# Designing a minibinder against a Ruminococcus core-binding domain

The target was a core-binding (CB) domain-containing protein from Ruminococcus, possibly just one domain of it.

Target sequence: MAYIEKRKNKKGEVTSYRIRAYCGYDVHGKQMVRFRTWKPPENMSAKQAEKEVQRLAVLFEEECAHGQVTSAVKFQKVIEMWATEYAELNHRSTTLQLEHLIADRVIPALGHLRIDKITARDIQKFINSLAKPGANKRNGKPLSQKTMRHHLSFISSIFEYAIRLDMVNTNPCSKVIISEEV

Starting binder, 66 residues: MSSNSYLFSFFSKEDKKAFLENLKREAESQGHRKEAAEFYARMMASDSEKEMIDVLFDIFDFINEQ

The two are predicted to dock like this:
């Protein structure tokens, strides 16, 4: 969301506006902020200027969203950020340990992809790969539907974490299907 | 040579064994005492992180075959 700051001269008169917008995250997971300064024309009233700067702020926010929803943050990095946050909470449950195990299957398949470019099709292909012969290294058979659901649930949790950080706007896992008959 | 599993470097050998014991209890509750004992024996005989993680995947996948 864009923020607008008024800049004033010594007499208290507004001389320019500074627009600030959040433009995603860099490759290190650090938030990026961009600024734009606008100076209203001398023939524009204060009321007109405030209306125009609101319009410009919307346009600037759209430029940031289209160009930098999430920068080059890869899925593996987001998983690492998630894992670090839970370790800082000192949360060592069986569920958390299971999610770390599942991550070791997910990272080789999806970890190299930018989080803003992962599609439901990418996730579907990974999930389907678990249902192929040989996926279960213990017996050479497909993995079970329940195992597949655990992996999908983990991926979904990472996307929900990323949404909370404003890295992406949607969770593509909602469109992924696991067949009940396999 | 090959790198270790990414996230299980977070957990000590003791943590991995404790996690296996939780999964062992789940397998026992499903009525699979023999298989649970075999997974446990494999874990106790494991010497490397890769071996321990392989056991954890195997018992996790086994439990979910129900």
């Amino acid at each position: 969301m864009a923020y607008i700051e008024k800049r004033k001269n010594k007499k208290g008169e507004v001389t320019s506006y500074r627009i600030r917008a959040y433009c995603g995250y860099d490759v290190h997971g650090k938030q990026m902020v961009r600024f734009r300064t606008w100076k209203p024309p001398e023939n524009m009233s204060a009321k007109q200027a405030e209306k125009e700067v609101q319009r410009l702020a919307v346009l600037f926010e759209e430029e940031c969203a289209h160009g930098q929803v999430t920068s080059a943050v890869k899925f593996q990095k987001v998983i690492e950020m998630w894992a670090t946050e839970y370790a800082e909470l000192n949360h060592r449950s069986t569920t958390l340990q299971l999610e770390h195990l599942i991550a070791d299957r997910v990272i080789p398949a999806l970890g190299h992809l930018r989080i803003d470019k992962i599609t439901a099709r990418d996730i579907q292909k990974f999930i389907n790969s678990l249902a192929k012969p040989g996926a279960n290294k213990r017996n050479g058979k497909p993995l079970s539907q329940k195992t597949m659901r655990h992996h999908l649930s983990f991926i979904s949790s990472i996307f929900e974490y990323a949404i909370r950080l404003d890295m992406v706007n949607t969770n593509p896992c909602s469109k992924v299907i696991i067949s009940e008959e396999v | 040579m090959s790198s270790n599993s990414y996230l299980f470097s977070f957990f000590s050998k003791e943590d991995k064994k404790a996690f296996l014991e939780n999964l062992k209890r789940e397998a026992e509750s499903q009525g699979h005492r023999k298989e649970a004992a075999e997974f446990y024996a494999r874990m106790m005989a494991s010497d490397s992180e890769k071996e321990m993680i392989d056991v954890l995947f195997d018992i996790f996948d086994f439990i979910n075959e129900q």

The site was mostly helical. It combined the target's hydrophobic Leu98, Leu101 and Ile102 with charged Asp104 and Arg105, and a loop bearing Arg138. The binder met it with an N-terminal loop and three helices. Nothing was assayed: all structures and effects on binding were predicted by a model.

Each variant was made from, and compared with, the best design so far.

## 1. p.Phe19Tyr and p.Phe62Tyr

For the p.Phe19Tyr, p.Phe62Tyr variant, predicted binding was far worse. Binder Phe19, in helix 1, had rested on target Gln97 and Leu98, and Phe62, in helix 3, on target Arg138. The variant could not be placed reliably. Burying a hydroxyl may have been costly, but neither mutation was tested alone.

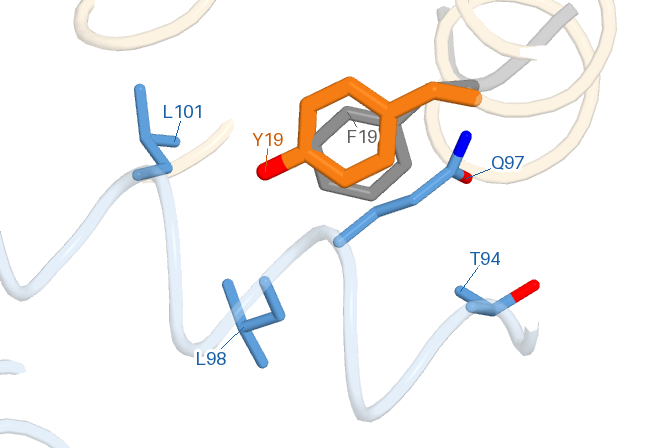
Binder p.Phe19Tyr overlaid on the earlier pose near Thr94, Gln97, Leu98 and Leu101, with the old side chain gray, the new orange and target residues blue. In every panel, a dashed line is a polar contact in that particular model; some don't hold up in repeat predictions, and the text doesn't count them.

## 2. p.Asp15Ile and p.Leu56Lys

The pair p.Asp15Ile and p.Leu56Lys gave a far worse predicted binder. Asp15, in helix 1, had grazed target Arg92 and Gln97, while Leu56, in helix 3, had lain against target Leu101. No dependable pose emerged. Removing an acid near arginine and placing a charge beside leucine were both plausible causes.

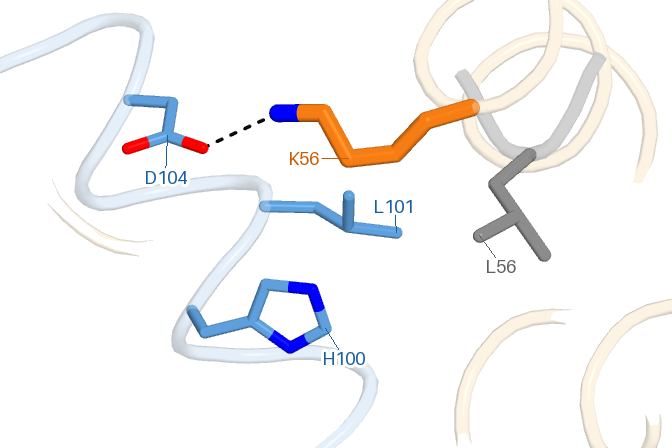
Binder p.Leu56Lys with target His100, Leu101 and Asp104.

## 3. p.Phe57Gln

Introducing p.Phe57Gln greatly decreased predicted affinity. In helix 3, the binder's phenylalanine had spanned target Leu101, Asp104 and Arg105; glutamine reached only Leu101. A broad ring can cover both a leucine and an arginine side chain, which a narrower, polar amide apparently could not.

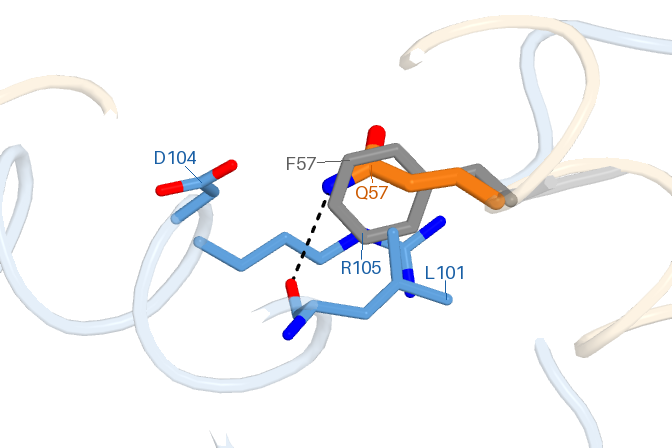
Binder p.Phe57Gln with target Leu101, Asp104 and Arg105.

## 4. p.Phe60Trp

With p.Phe60Trp, predicted affinity was flagged as sharply down. Binder Phe60, in helix 3, had nestled among target Leu98, Leu101, Ile102 and His150. Tryptophan kept these neighbours and added His151, so contacts alone did not explain the drop. The larger ring may have fitted awkwardly.

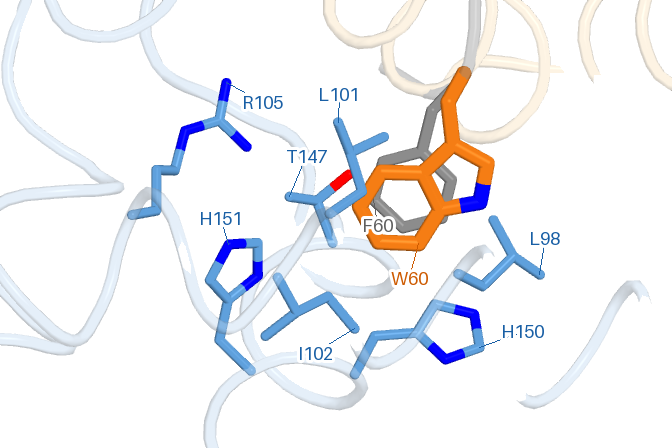
Binder p.Phe60Trp with target Leu98, Leu101, Ile102, His150 and His151.

## 5. p.Ser5Thr and p.Phe11Leu

For the p.Ser5Thr, p.Phe11Leu variant, the modelled interface bound better. In the binder's loop, Ser5 had brushed target Asp104, whereas threonine made no lasting contact. Leu11 retained phenylalanine's partners, target Gln97 and His100.

Elsewhere, binder Ile53 gained target Leu101 and binder Asp61 hydrogen-bonded to target Thr147, while binder Phe60 lost target Leu101 and Ile102. The smaller leucine perhaps let the binder settle differently, though neither mutation could be credited alone. Both were carried forward.

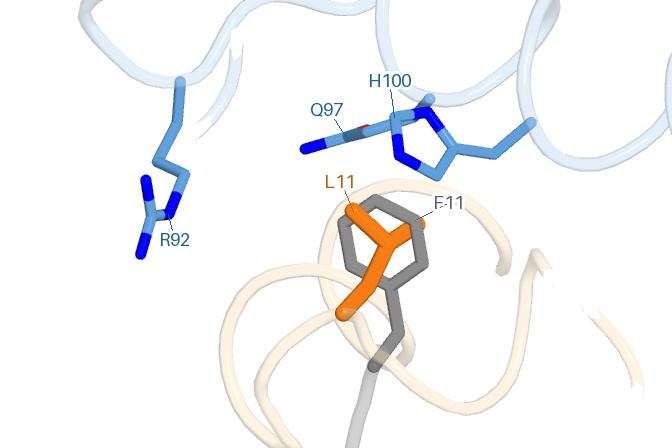
Binder p.Phe11Leu with target Arg92, Gln97 and His100.

## 6. p.Tyr6Phe

The loop mutation p.Tyr6Phe produced a far worse predicted binder. Tyrosine had leaned on target Asp104. Phenylalanine kept that contact, added a backbone hydrogen bond to it, and reached target Ile107 and Pro108. Binder Phe60 regained target Leu101 as Ile53 lost it. These changes left the decline unexplained, although the hydroxyl evidently mattered.

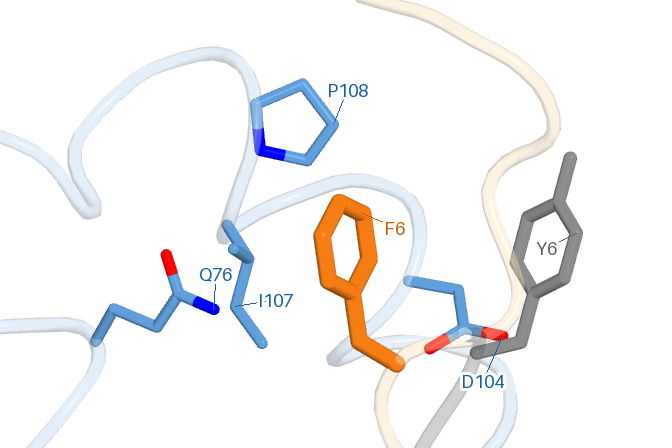
Binder p.Tyr6Phe with target Gln76, Asp104, Ile107 and Pro108.

## 7. p.Ala18Asp and p.Asp61Asn

Introducing p.Ala18Asp and p.Asp61Asn greatly lowered predicted affinity. Binder Ala18, in helix 1, had only skimmed target Gln97. Asp61, in helix 3, had formed a salt bridge with target Arg105, hydrogen-bonded to Thr147 and touched Leu143. The variant's placement was uncertain. Neutral asparagine cannot form that salt bridge, but the new charge at position 18 may also have hurt.

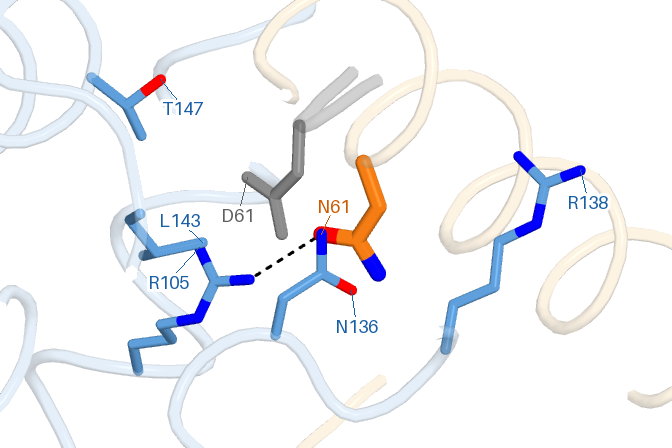
Binder p.Asp61Asn with target Arg105, Asn136, Arg138, Leu143 and Thr147.

## 8. p.Leu56Ala

With p.Leu56Ala, predicted affinity went down. Alanine still touched target Leu101, and binder Thr5 gained a hydrogen bond to target Gln76. However, binder Phe8, Ile53 and Asp61 lost their contacts with target His100, Leu101 and Thr147, respectively. Leucine's hydrophobic bulk probably helped seat the surrounding interface.

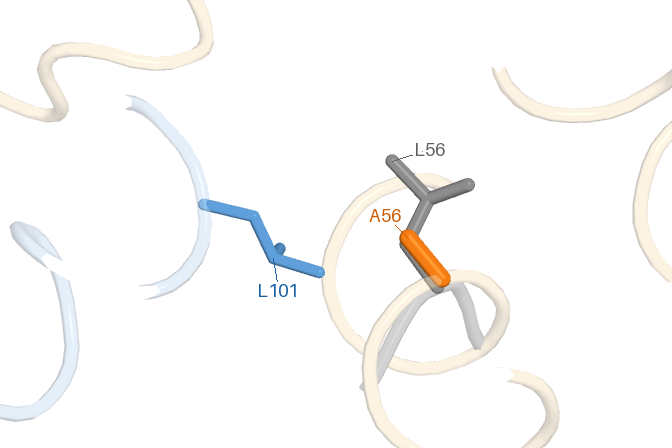
Binder p.Leu56Ala with target Leu101.

## 9. p.Phe57Tyr and p.Phe60Asn

For the p.Phe57Tyr, p.Phe60Asn variant, binding was predicted to be much weaker. Binder Phe57 had covered target Leu101, Asp104 and Arg105, and Phe60 target Leu98 and His150. No convincing arrangement was found. Both mutations brought polar groups to a largely hydrophobic patch, a likely if inseparable cost.

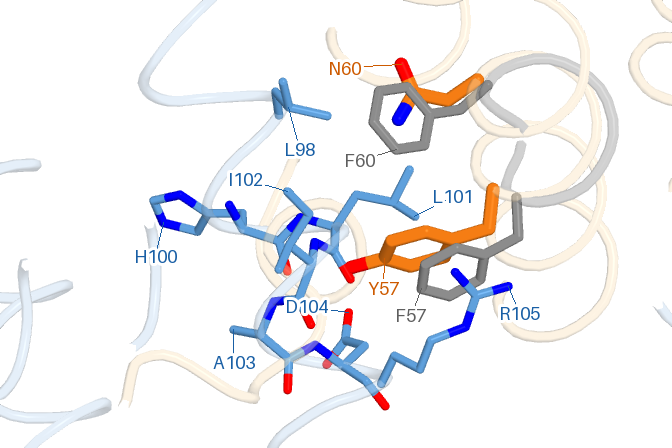
Binder p.Phe57Tyr and p.Phe60Asn overlaid on the earlier pose near target Leu98, Leu101, Ile102, Asp104 and Arg105.

## 10. p.Ala18Ser and p.Asp58Glu

Together, p.Ala18Ser and p.Asp58Glu made a far worse predicted binder. Ser18, like alanine, hardly met target Gln97, and Glu58, in helix 3, lay against target Arg138 as aspartate had. Binder Asp61 lost its hydrogen bond to target Thr147. So small a change in contacts did not readily account for so large a fall.

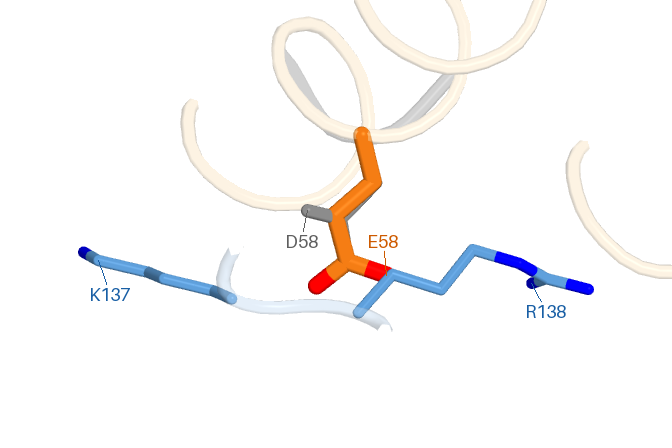
Binder p.Asp58Glu with target Lys137 and Arg138.

## 11. p.Tyr6Phe and p.Phe57Met

Introducing p.Tyr6Phe with p.Phe57Met sharply reduced predicted affinity. Binder residue 6 moved from target Asp104 to Glu80, and Met57 kept target Leu101 and Arg105 but lost Asp104. Binder Leu7 switched its backbone hydrogen bond from target Asp104 to His100, and binder Phe8 left target His100 and Leu101. Since p.Tyr6Phe alone had fared far worse, methionine's share remained unknown.

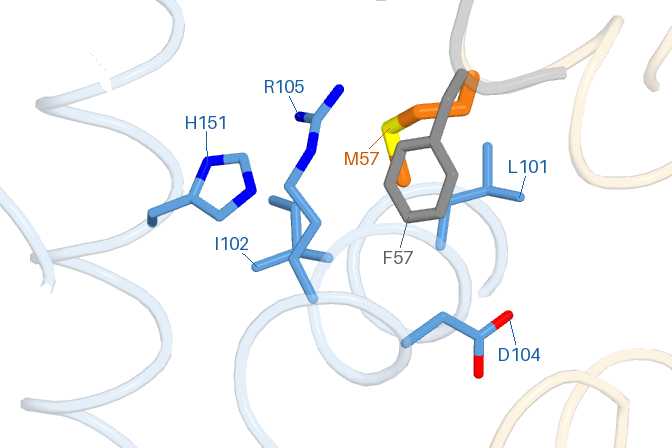
Binder p.Phe57Met with target Leu101, Ile102, Asp104, Arg105 and His151.

## 12. p.Asp15Glu and p.Phe57Leu

With p.Asp15Glu and p.Phe57Leu, predicted affinity was steeply down. Binder Asp15 had by now formed a salt bridge with target Arg92 and rested on Gln97; glutamate kept only the bridge. Leu57 held target Leu101 and Arg105 but not Asp104, and binder Asp61 lost its bond to target Thr147. Preserving charge and hydrophobicity was not enough, suggesting that shape mattered at one or both positions.

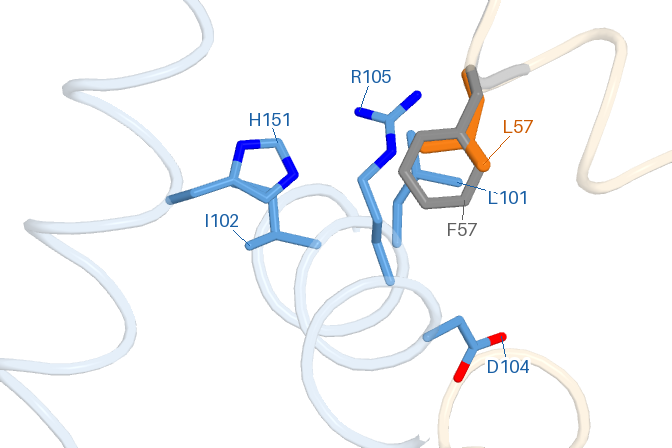
Binder p.Phe57Leu with target Leu101, Ile102, Asp104, Arg105 and His151.

## 13. p.Phe19Leu

For the p.Phe19Leu variant, predicted binding improved. Binder Phe19 had touched target Gln97, Leu98 and Leu101; leucine kept the first two. Binder Asp15 gained a hydrogen bond to target Gln97, and binder Leu7 and Phe10 reached target Ile79 and Ala83, respectively, although binder Phe8 and Ile53 lost packing contacts. A smaller hydrophobe may have let helix 1 and the loop sit more comfortably, consistent with the earlier tyrosine variant. The mutation was carried forward.

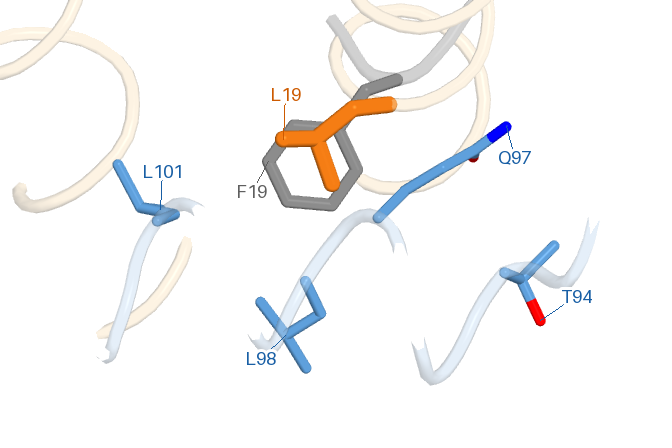
Binder p.Phe19Leu with target Thr94, Gln97, Leu98 and Leu101.

## 14. p.Leu7Ile

The loop mutation p.Leu7Ile gave a worse predicted binder. Leucine had lain among target Ile79, His100, Ala103 and Ile107, its backbone hydrogen-bonded to Asp104. Isoleucine retained only Ile107, and binder Tyr6 and Phe8 also lost target Asp104, despite some gains elsewhere. Branching closer to the backbone probably unseated the loop.

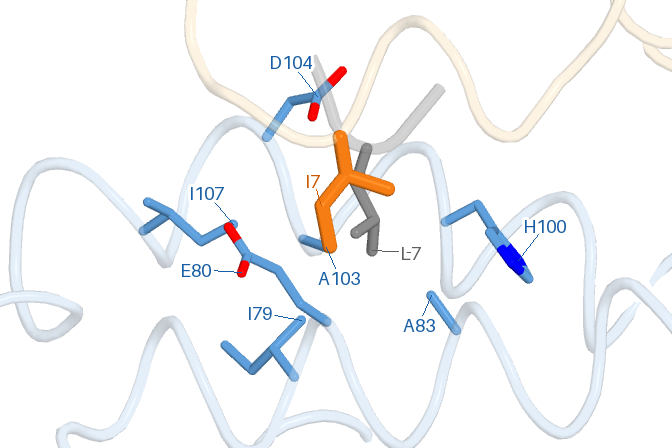
Binder p.Leu7Ile with target Ile79, His100, Ala103, Asp104 and Ile107.

## 15. p.Ile53Thr

Introducing p.Ile53Thr decreased predicted affinity. At this helix 3 position, both side chains only grazed target Leu101 and Asp104. Yet binder Leu7 lost target Ile79, His100 and Ala103, and binder Phe10 took them over. The effect seemed indirect: isoleucine may have supported the loop.

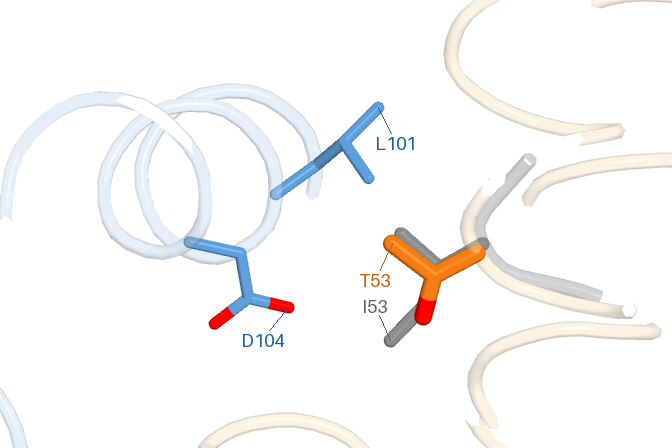
Binder p.Ile53Thr with target Leu101 and Asp104.

## What the predictions favored

The best design was variant 13, carrying p.Ser5Thr, p.Phe11Leu and p.Phe19Leu. It was predicted to bind far better than the start, with a confidently modelled interface.

Final binder: MSSNTYLFSFLSKEDKKALLENLKREAESQGHRKEAAEFYARMMASDSEKEMIDVLFDIFDFINEQ

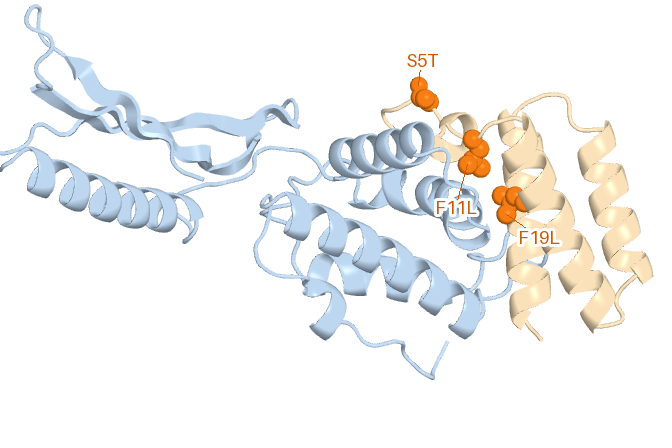
The final complex, with the target pale blue, the binder pale orange and side chains differing from the start as orange spheres.

The predictions favored a closely fitted hydrophobic centre, with binder Leu56, Phe57 and Phe60 covering target Leu98, Leu101 and Ile102. Beside target Gln97, they preferred leucine to phenylalanine at binder position 19, and possibly at 11. In the binder's loop, they favored Tyr6 against target Asp104 and Leu7 among target Ile79, His100, Ala103 and Ile107, with Ile53 as a likely support.

Around this centre, the best model paired binder Asp15, Asp61 and Glu65 with target Arg92, Arg105 and Arg138, respectively, though no variant isolated these salt bridges.

The predictions argued against making the centre polar, enlarging binder Phe60, shrinking Leu56, putting isoleucine at position 7 or removing the Tyr6 hydroxyl. They favored side chains of fitting shape over those that merely touched more of the target.